# Side-chain substitutions in a minibinder against a clostridial PC4 domain protein

A binder at this site had to cover nonpolar side chains spread over a helix and several strands while accommodating the charged residues and loop backbone around them. The target was a transcriptional coactivator p15 (PC4) C-terminal domain-containing protein from Clostridia, and the binder was a helical, 92-residue minibinder. All structures and effects on binding were computed, not measured in a laboratory.

Target sequence: MVVKNGEITKTFGVISEGKWNKEVNLISWNGRKEQIDIRGWNDTHTECAKGVVLSLEEAKALRDILNGMEL

Starting design: MTEEELDEALANASPIFKAVRIAAKEAKKEGKKPTVEEVAKALAKLQKENPDEVDDPTSKEIANNPTDPKVLKKFKKILKKLKKILKKILKE

A model of the two together, with the target as the first chain:
Amino acid sequence: MVVKNGEITKTFGVISEGKWNKEVNLISWNGRKEQIDIRGWNDTHTECAKGVVLSLEEAKALRDILNGMEL
Amino acid sequence: MTEEELDEALANASPIFKAVRIAAKEAKKEGKKPTVEEVAKALAKLQKENPDEVDDPTSKEIANNPTDPKVLKKFKKILKKLKKILKKILKE
């Protein structure tokens, strides 16, 4: 799926729903190597909110924190 | 990467991620595991201090009701889902 300058190459899931559905995806921005991307999307993936790219190191850190929680 | 860089990255990604980090740092000082309620309270504090930072409906519901058992159950499911997604990404 392609939105202007980004292509969603893989979808991992939705972590929250609303006007924007906050998704975790792999996205290739401007033809660059795909990166872990977390941002809100409308239902049709025609618009997105400002988001963030997580490095592998940042994703590992967040996973470790969540593993250490009482969930 | 430094703790300061990680804090900035997680804060930019989501107020929920920022709250998770805050609760984890406080629990570490006490030698304890952070709980979902502690994260929800951290999110409520963030909202009080900077309302514009907590602007999505899910974060607002949690921040407005940080001790409500029904809200905490929903929040726990969100965090479990995020954990599962991150494990999948990093499993490779």

## I89K

The first candidate placed lysine at binder I89, which lay in helix 5 against target F12 and I36. It was predicted to bind far worse and was discarded. K89 kept F12 but lost I36, suggesting that a charge suited this nonpolar patch poorly.

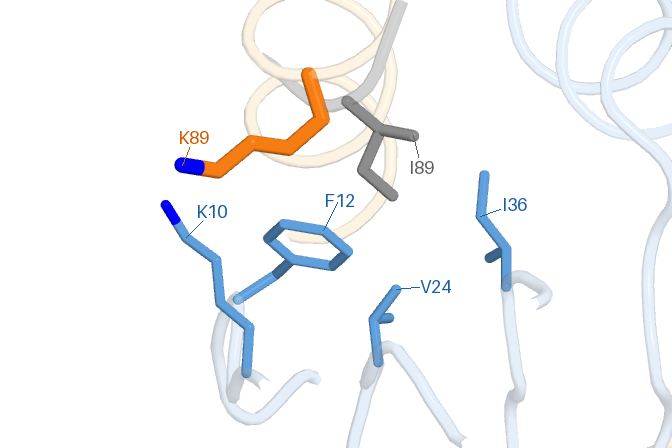
I89K with target K10, F12, V24 and I36, showing the old side chain in gray, the new in orange and the target residues in blue. Throughout, dashed lines are the polar contacts of just the one model drawn; a bond that most other predictions lack is treated as absent in the text.

## M1Y+K83L

Binder M1 touched target E57 and E58, with a backbone hydrogen bond to E57, while K83 in helix 5 met target L66 and N67. The pair ranked lower than the start. L83 added target R63, but Y1 only grazed E57, and binder P34 lost its backbone bond with target E70. Either substitution could have been responsible.

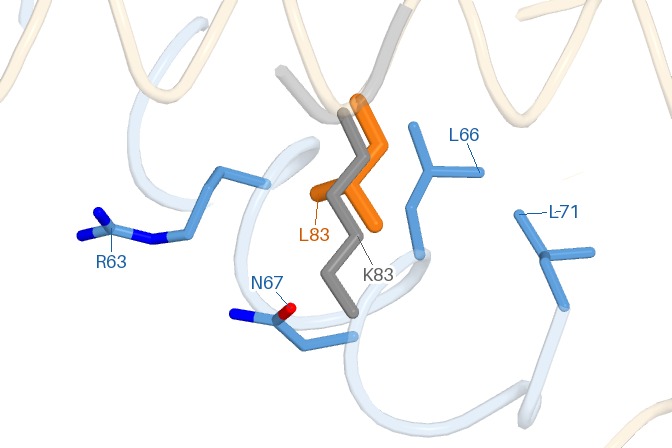
K83L with target R63, L66, N67 and L71.

## E38A+T58E

Binder E38 in helix 3 had no persistent target contact, and T58 in helix 4 only brushed target S16. Together, the substitutions were predicted to boost binding, and both were carried forward. The binder's new E58 formed a salt bridge with target K22. This charge pairing plausibly explained the gain, although neither substitution was tried alone.

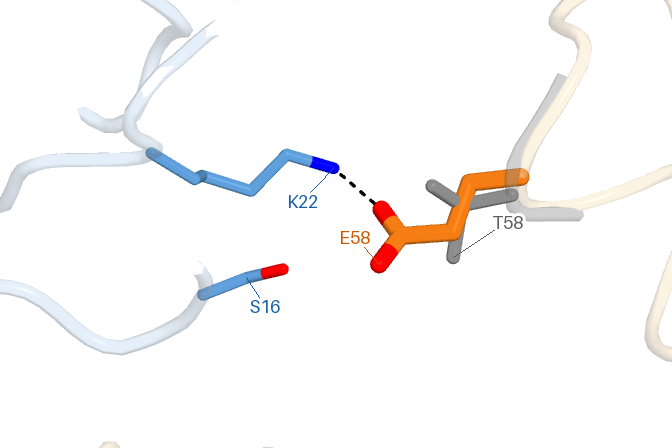
T58E with target S16 and K22, the old binder superimposed on the new pose.

## S14A

Binder S14, in the loop before helix 2, made marginal contact with target V52. The alanine candidate ranked higher and became the best design so far. A14 rested on target G51 and formed a backbone-to-backbone hydrogen bond with it, while binder N12 gained a backbone bond to target K50. Removing the hydroxyl probably let the two loops approach closely.

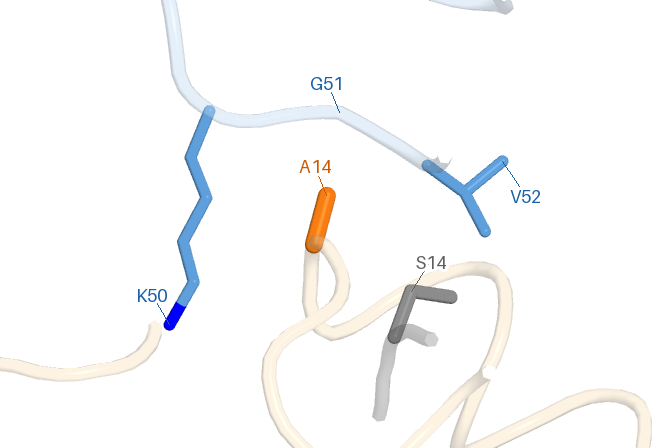
S14A with target K50, G51 and V52.

## A14Q+V36P

Glutamine replaced binder A14 beside target G51, and proline replaced helix 3 residue V36, which skimmed target M69, E70 and L71. This candidate was expected to be a much weaker binder. P36 touched L71, and Q14 hydrogen-bonded to target K22 and the K50 backbone, but the G51 bond disappeared. The longer side chain may have disrupted the loop pairing, though proline could also have contributed.

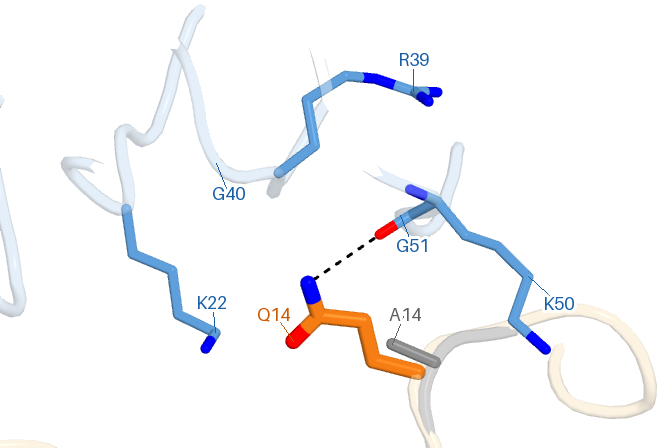
A14Q with target K22, R39, G40, K50 and G51.

## L79F+L82R

In binder helix 5, L79 contacted target L66, M69 and L71, and L82 contacted target I15, I38 and L66. With both replaced, the design ranked far lower. No reliable binding arrangement emerged, so new contacts could not be assigned. Burial of arginine's charge and crowding by phenylalanine were both possible causes.

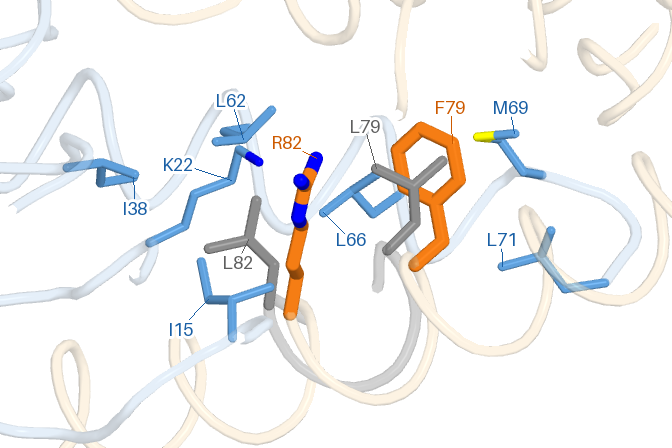
L79F+L82R with target I15, K22, I38, L62, L66, M69 and L71.

## E3R+R21Y

Binder E3 in helix 1 had no lasting partner on the target, and R21 in helix 2 scarcely reached target I65. The substitutions were predicted to diminish binding sharply. Neither new residue engaged the target consistently. Binder N12 lost its bond to target K50, but the local contacts did not explain so large a drop.

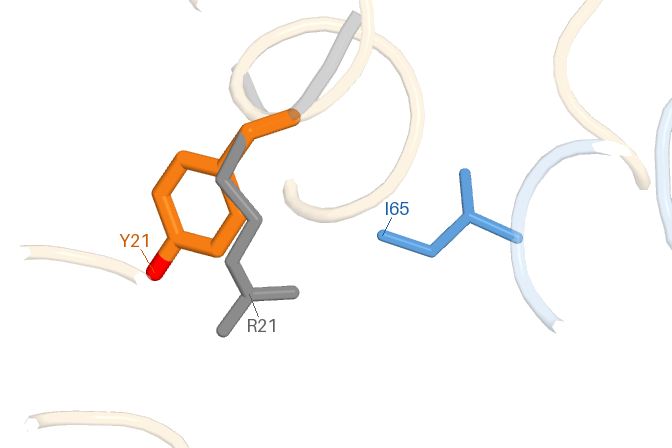
R21Y with target I65.

## F17I

Binder F17 in helix 2 lay against target I38 and V52. Isoleucine there was expected to hurt greatly. I17 kept I38 and exchanged V52 for target L62, while the preceding binder loop lost its bonds to target K50 and G51. The phenyl ring may have helped position that loop.

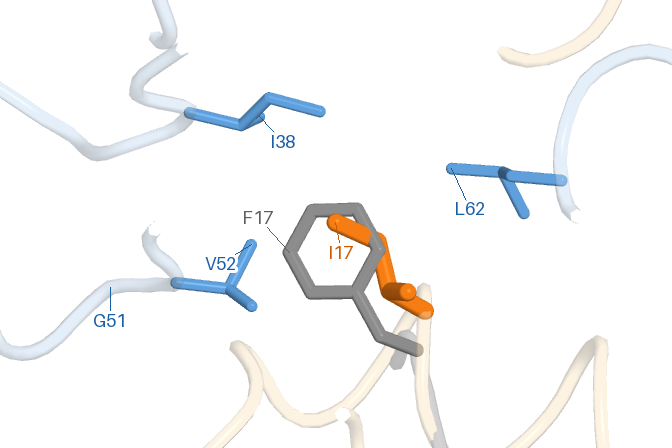
F17I with target I38, G51, V52 and L62.

## K83R+I89V

Two helix 5 residues changed: binder K83, on target L66 and N67, and binder I89, on target F12. The ranking was essentially unchanged, and the pair was not kept. R83 added target L71, and V89 touched both F12 and target I36. Preserving charge at one position and a branched aliphatic group at the other appeared tolerable.

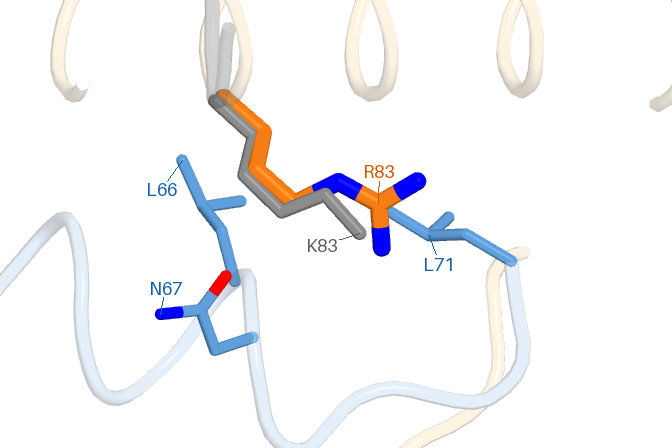
K83R with target L66, N67 and L71.

## K76W

Binder K76 in helix 5 touched the target's last residue, L71. With tryptophan, the design was predicted to bind much worse. W76 still met L71, but binder K80 no longer did, and binder A14 lost its packing against target G51. The bulky ring or the missing charge may have shifted the fit.

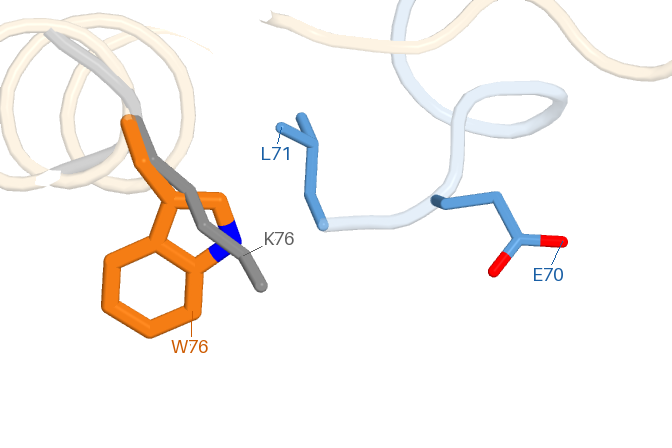
K76W with target E70 and L71.

## V36L+E58D

Binder V36 lay at the fringe of target M69, E70 and L71, while binder E58 hydrogen-bonded to target S16 and paired with target K22. The candidate ranked lower. L36 settled against L71 and the shorter D58 kept both polar interactions, so the contacts offered no clear explanation.

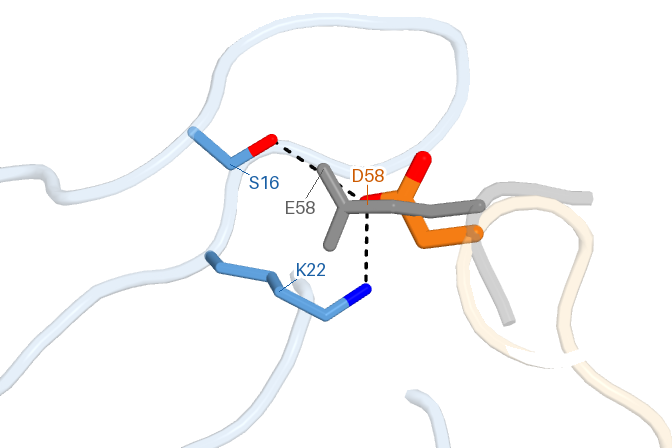
Binder E58D with target S16 and K22.

## A13Q+A14W

Binder loop residues A13 and A14 sat against target V52 and G51, respectively. Replacing both was expected to give a far weaker binder. Q13 hydrogen-bonded to target E58 and the V53 backbone, and W14 contacted target K22 and V52. The bonds to target K50 and G51 vanished, however, suggesting that the added bulk displaced the loop.

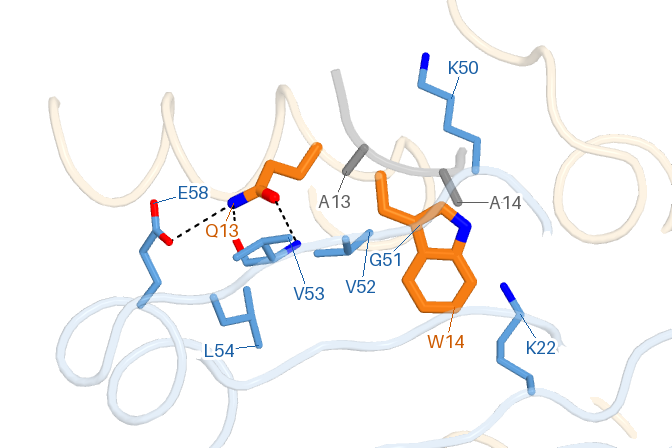
A13Q+A14W with target K22, K50, G51, V52, V53, L54 and E58.

## P34Y+L86F

Binder loop residue P34 touched target M69 and shared a backbone bond with E70, while L86 in helix 5 met target L62 and R63. The aromatic pair ranked far lower. Y34 additionally reached target I65 and G68, and F86 added target L54, A59 and L66, yet the bonds to target K50 and G51 were lost. Accommodating the rings may have disturbed the interface elsewhere.

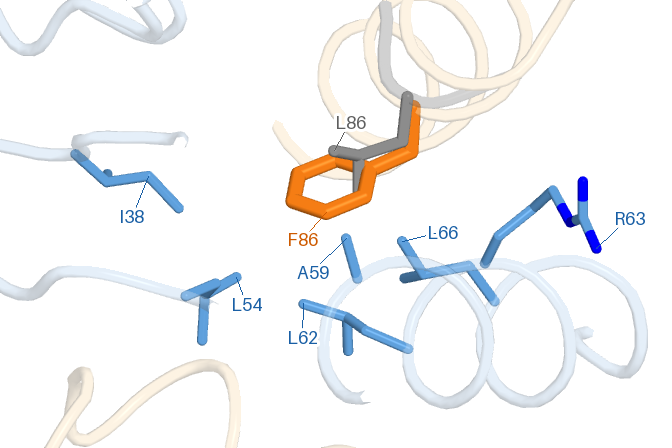
L86F with target I38, L54, A59, L62, R63 and L66.

## I89W

Tryptophan took the place of binder I89, next to target F12. It was predicted to diminish binding greatly. W89 touched target K10 and F12 and hydrogen-bonded to the F12 backbone, while binder A24 lost target I65. The ring was possibly too large, although its own contacts revealed no penalty.

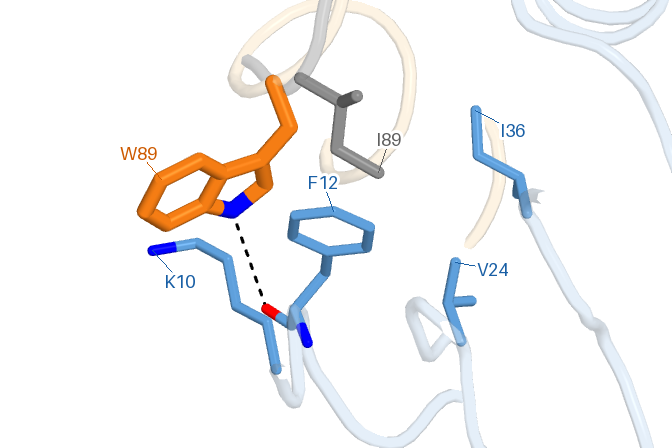
I89W with target K10, F12, V24 and I36.

## A14L

This candidate changed only binder A14, the backbone partner of target G51. Leucine was expected to hurt severely. L14 touched target K22 and G51 but lacked the backbone bond, as glutamine and tryptophan had. This isolated substitution supported a size limit at position 14.

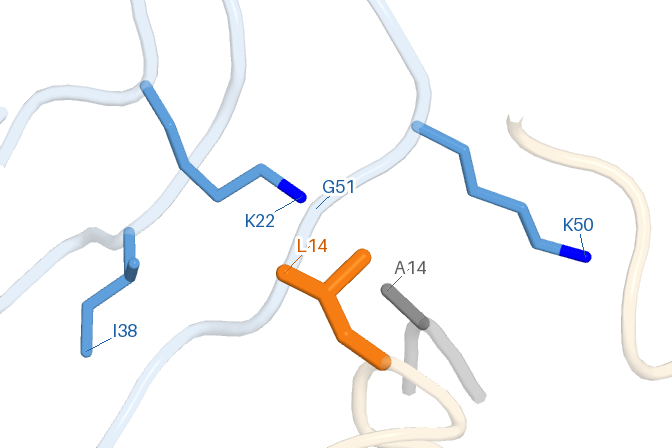
A14L with target K22, I38, K50 and G51.

## F17Y+I78L

Binder F17 contacted target I38 and V52, and I78 in helix 5 contacted target I15 and S16. The substituted design was predicted to bind far worse. Y17 moved to target L54 and L62, and L78 retained only I15. A hydroxyl may have been unwelcome among these nonpolar residues, but its effect was not separated from that of I78L.

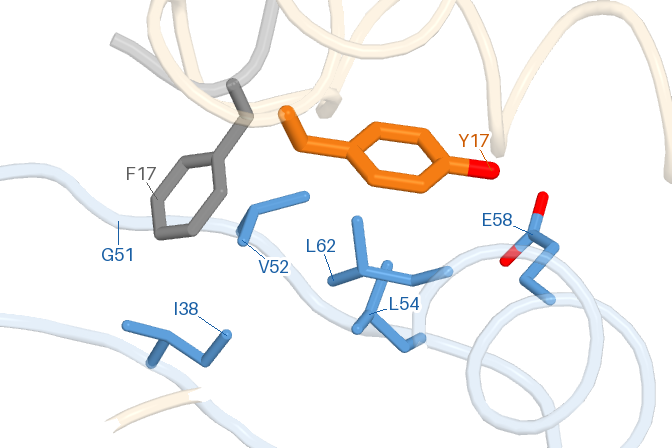
F17Y with target I38, G51, V52, L54, E58 and L62.

## F17I+I85A

Isoleucine again replaced binder F17 at target I38 and V52, now with alanine replacing helix 5 residue I85 at target G13 and V24. The combination ranked much lower. I17 met target I38 and L62, A85 met target F12 and V24, and the bonds to target K50 and G51 were again absent. Because F17I alone had caused a large drop, the effect of I85A remained unclear.

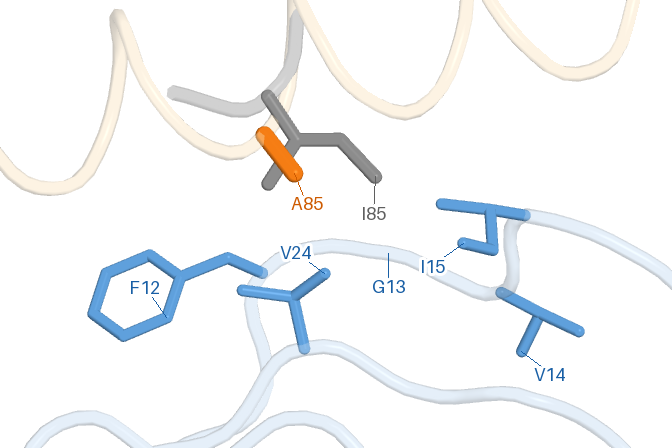
I85A with target F12, G13, V14, I15 and V24.

## K33R

Binder loop residue K33 lay against target E70. Arginine left predicted binding about the same and was not adopted. R33 kept that contact and added hydrogen bonds to the backbone of target G68 and M69, which perhaps only replaced bonds to water.

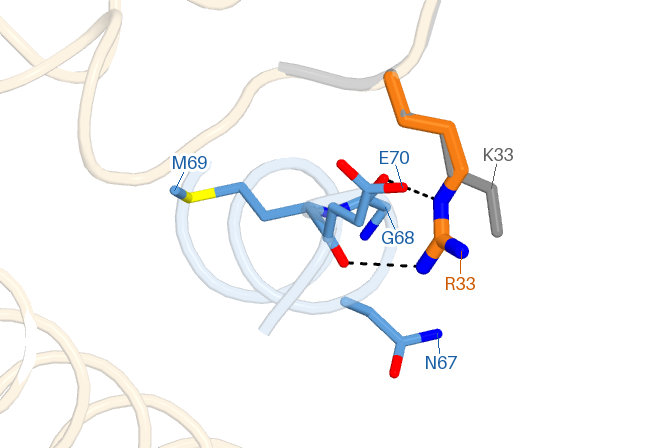
K33R with target N67, G68, M69 and E70.

## E58D+E92D

Binder E58 engaged target S16 and K22, while the binder's terminal E92 formed a salt bridge with target R63 near the like-charged D64. Shortening both was expected to hurt. The aspartates kept the favorable interactions, and the close approach to D64 disappeared, leaving the decline unexplained. Both candidates containing E58D ranked lower, hinting that glutamate's reach mattered.

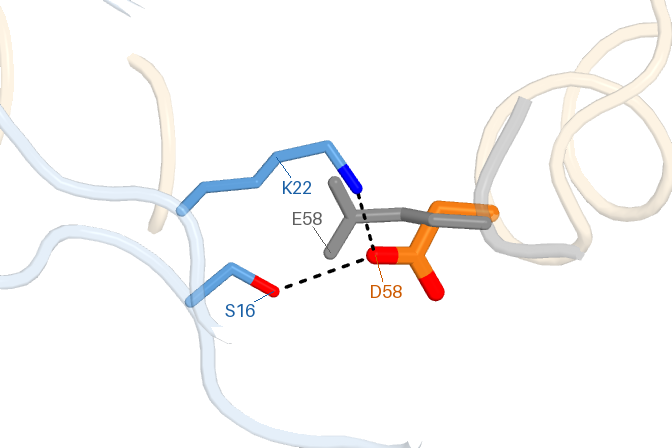
Binder E58D beside target S16 and K22.

## E38A+T58E+S14A

The best design overall carried E38A+T58E+S14A. It ranked far higher than the start, and its interface was predicted with confidence.

Final design: MTEEELDEALANAAPIFKAVRIAAKEAKKEGKKPTVEAVAKALAKLQKENPDEVDDPESKEIANNPTDPKVLKKFKKILKKLKKILKKILKE

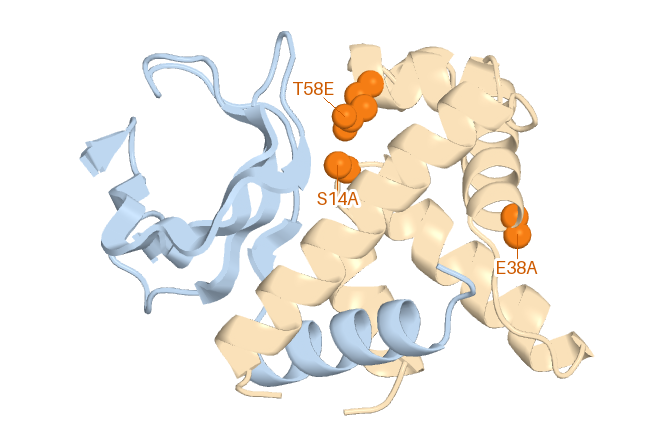
The final complex, with the target in pale blue, the binder in pale orange and side chains differing from the start as orange spheres.

The predictions favored an aliphatic face on binder helix 5, where I78, L79, L82, I85, L86, I89 and L90 covered the target's strands, helix and tail. Position 89 suited a moderate, branched side chain, and position 17 suited phenylalanine against target I38 and V52. Alanine was preferred at binder position 14, where it allowed backbone pairing with target G51. Glutamate at binder position 58, facing target S16 and K22, was also favored, though only on evidence from paired substitutions.

The predictions argued against larger residues at binder position 14, isoleucine at 17, lysine or tryptophan at 89, and tryptophan at 76. Less directly, they disfavored charge or aromatic bulk in place of the helix 5 leucines at 79, 82 and 86. Extra contacts did not reliably improve predicted binding, and every candidate seen to give up the backbone bonds to target K50 or G51 ranked far lower.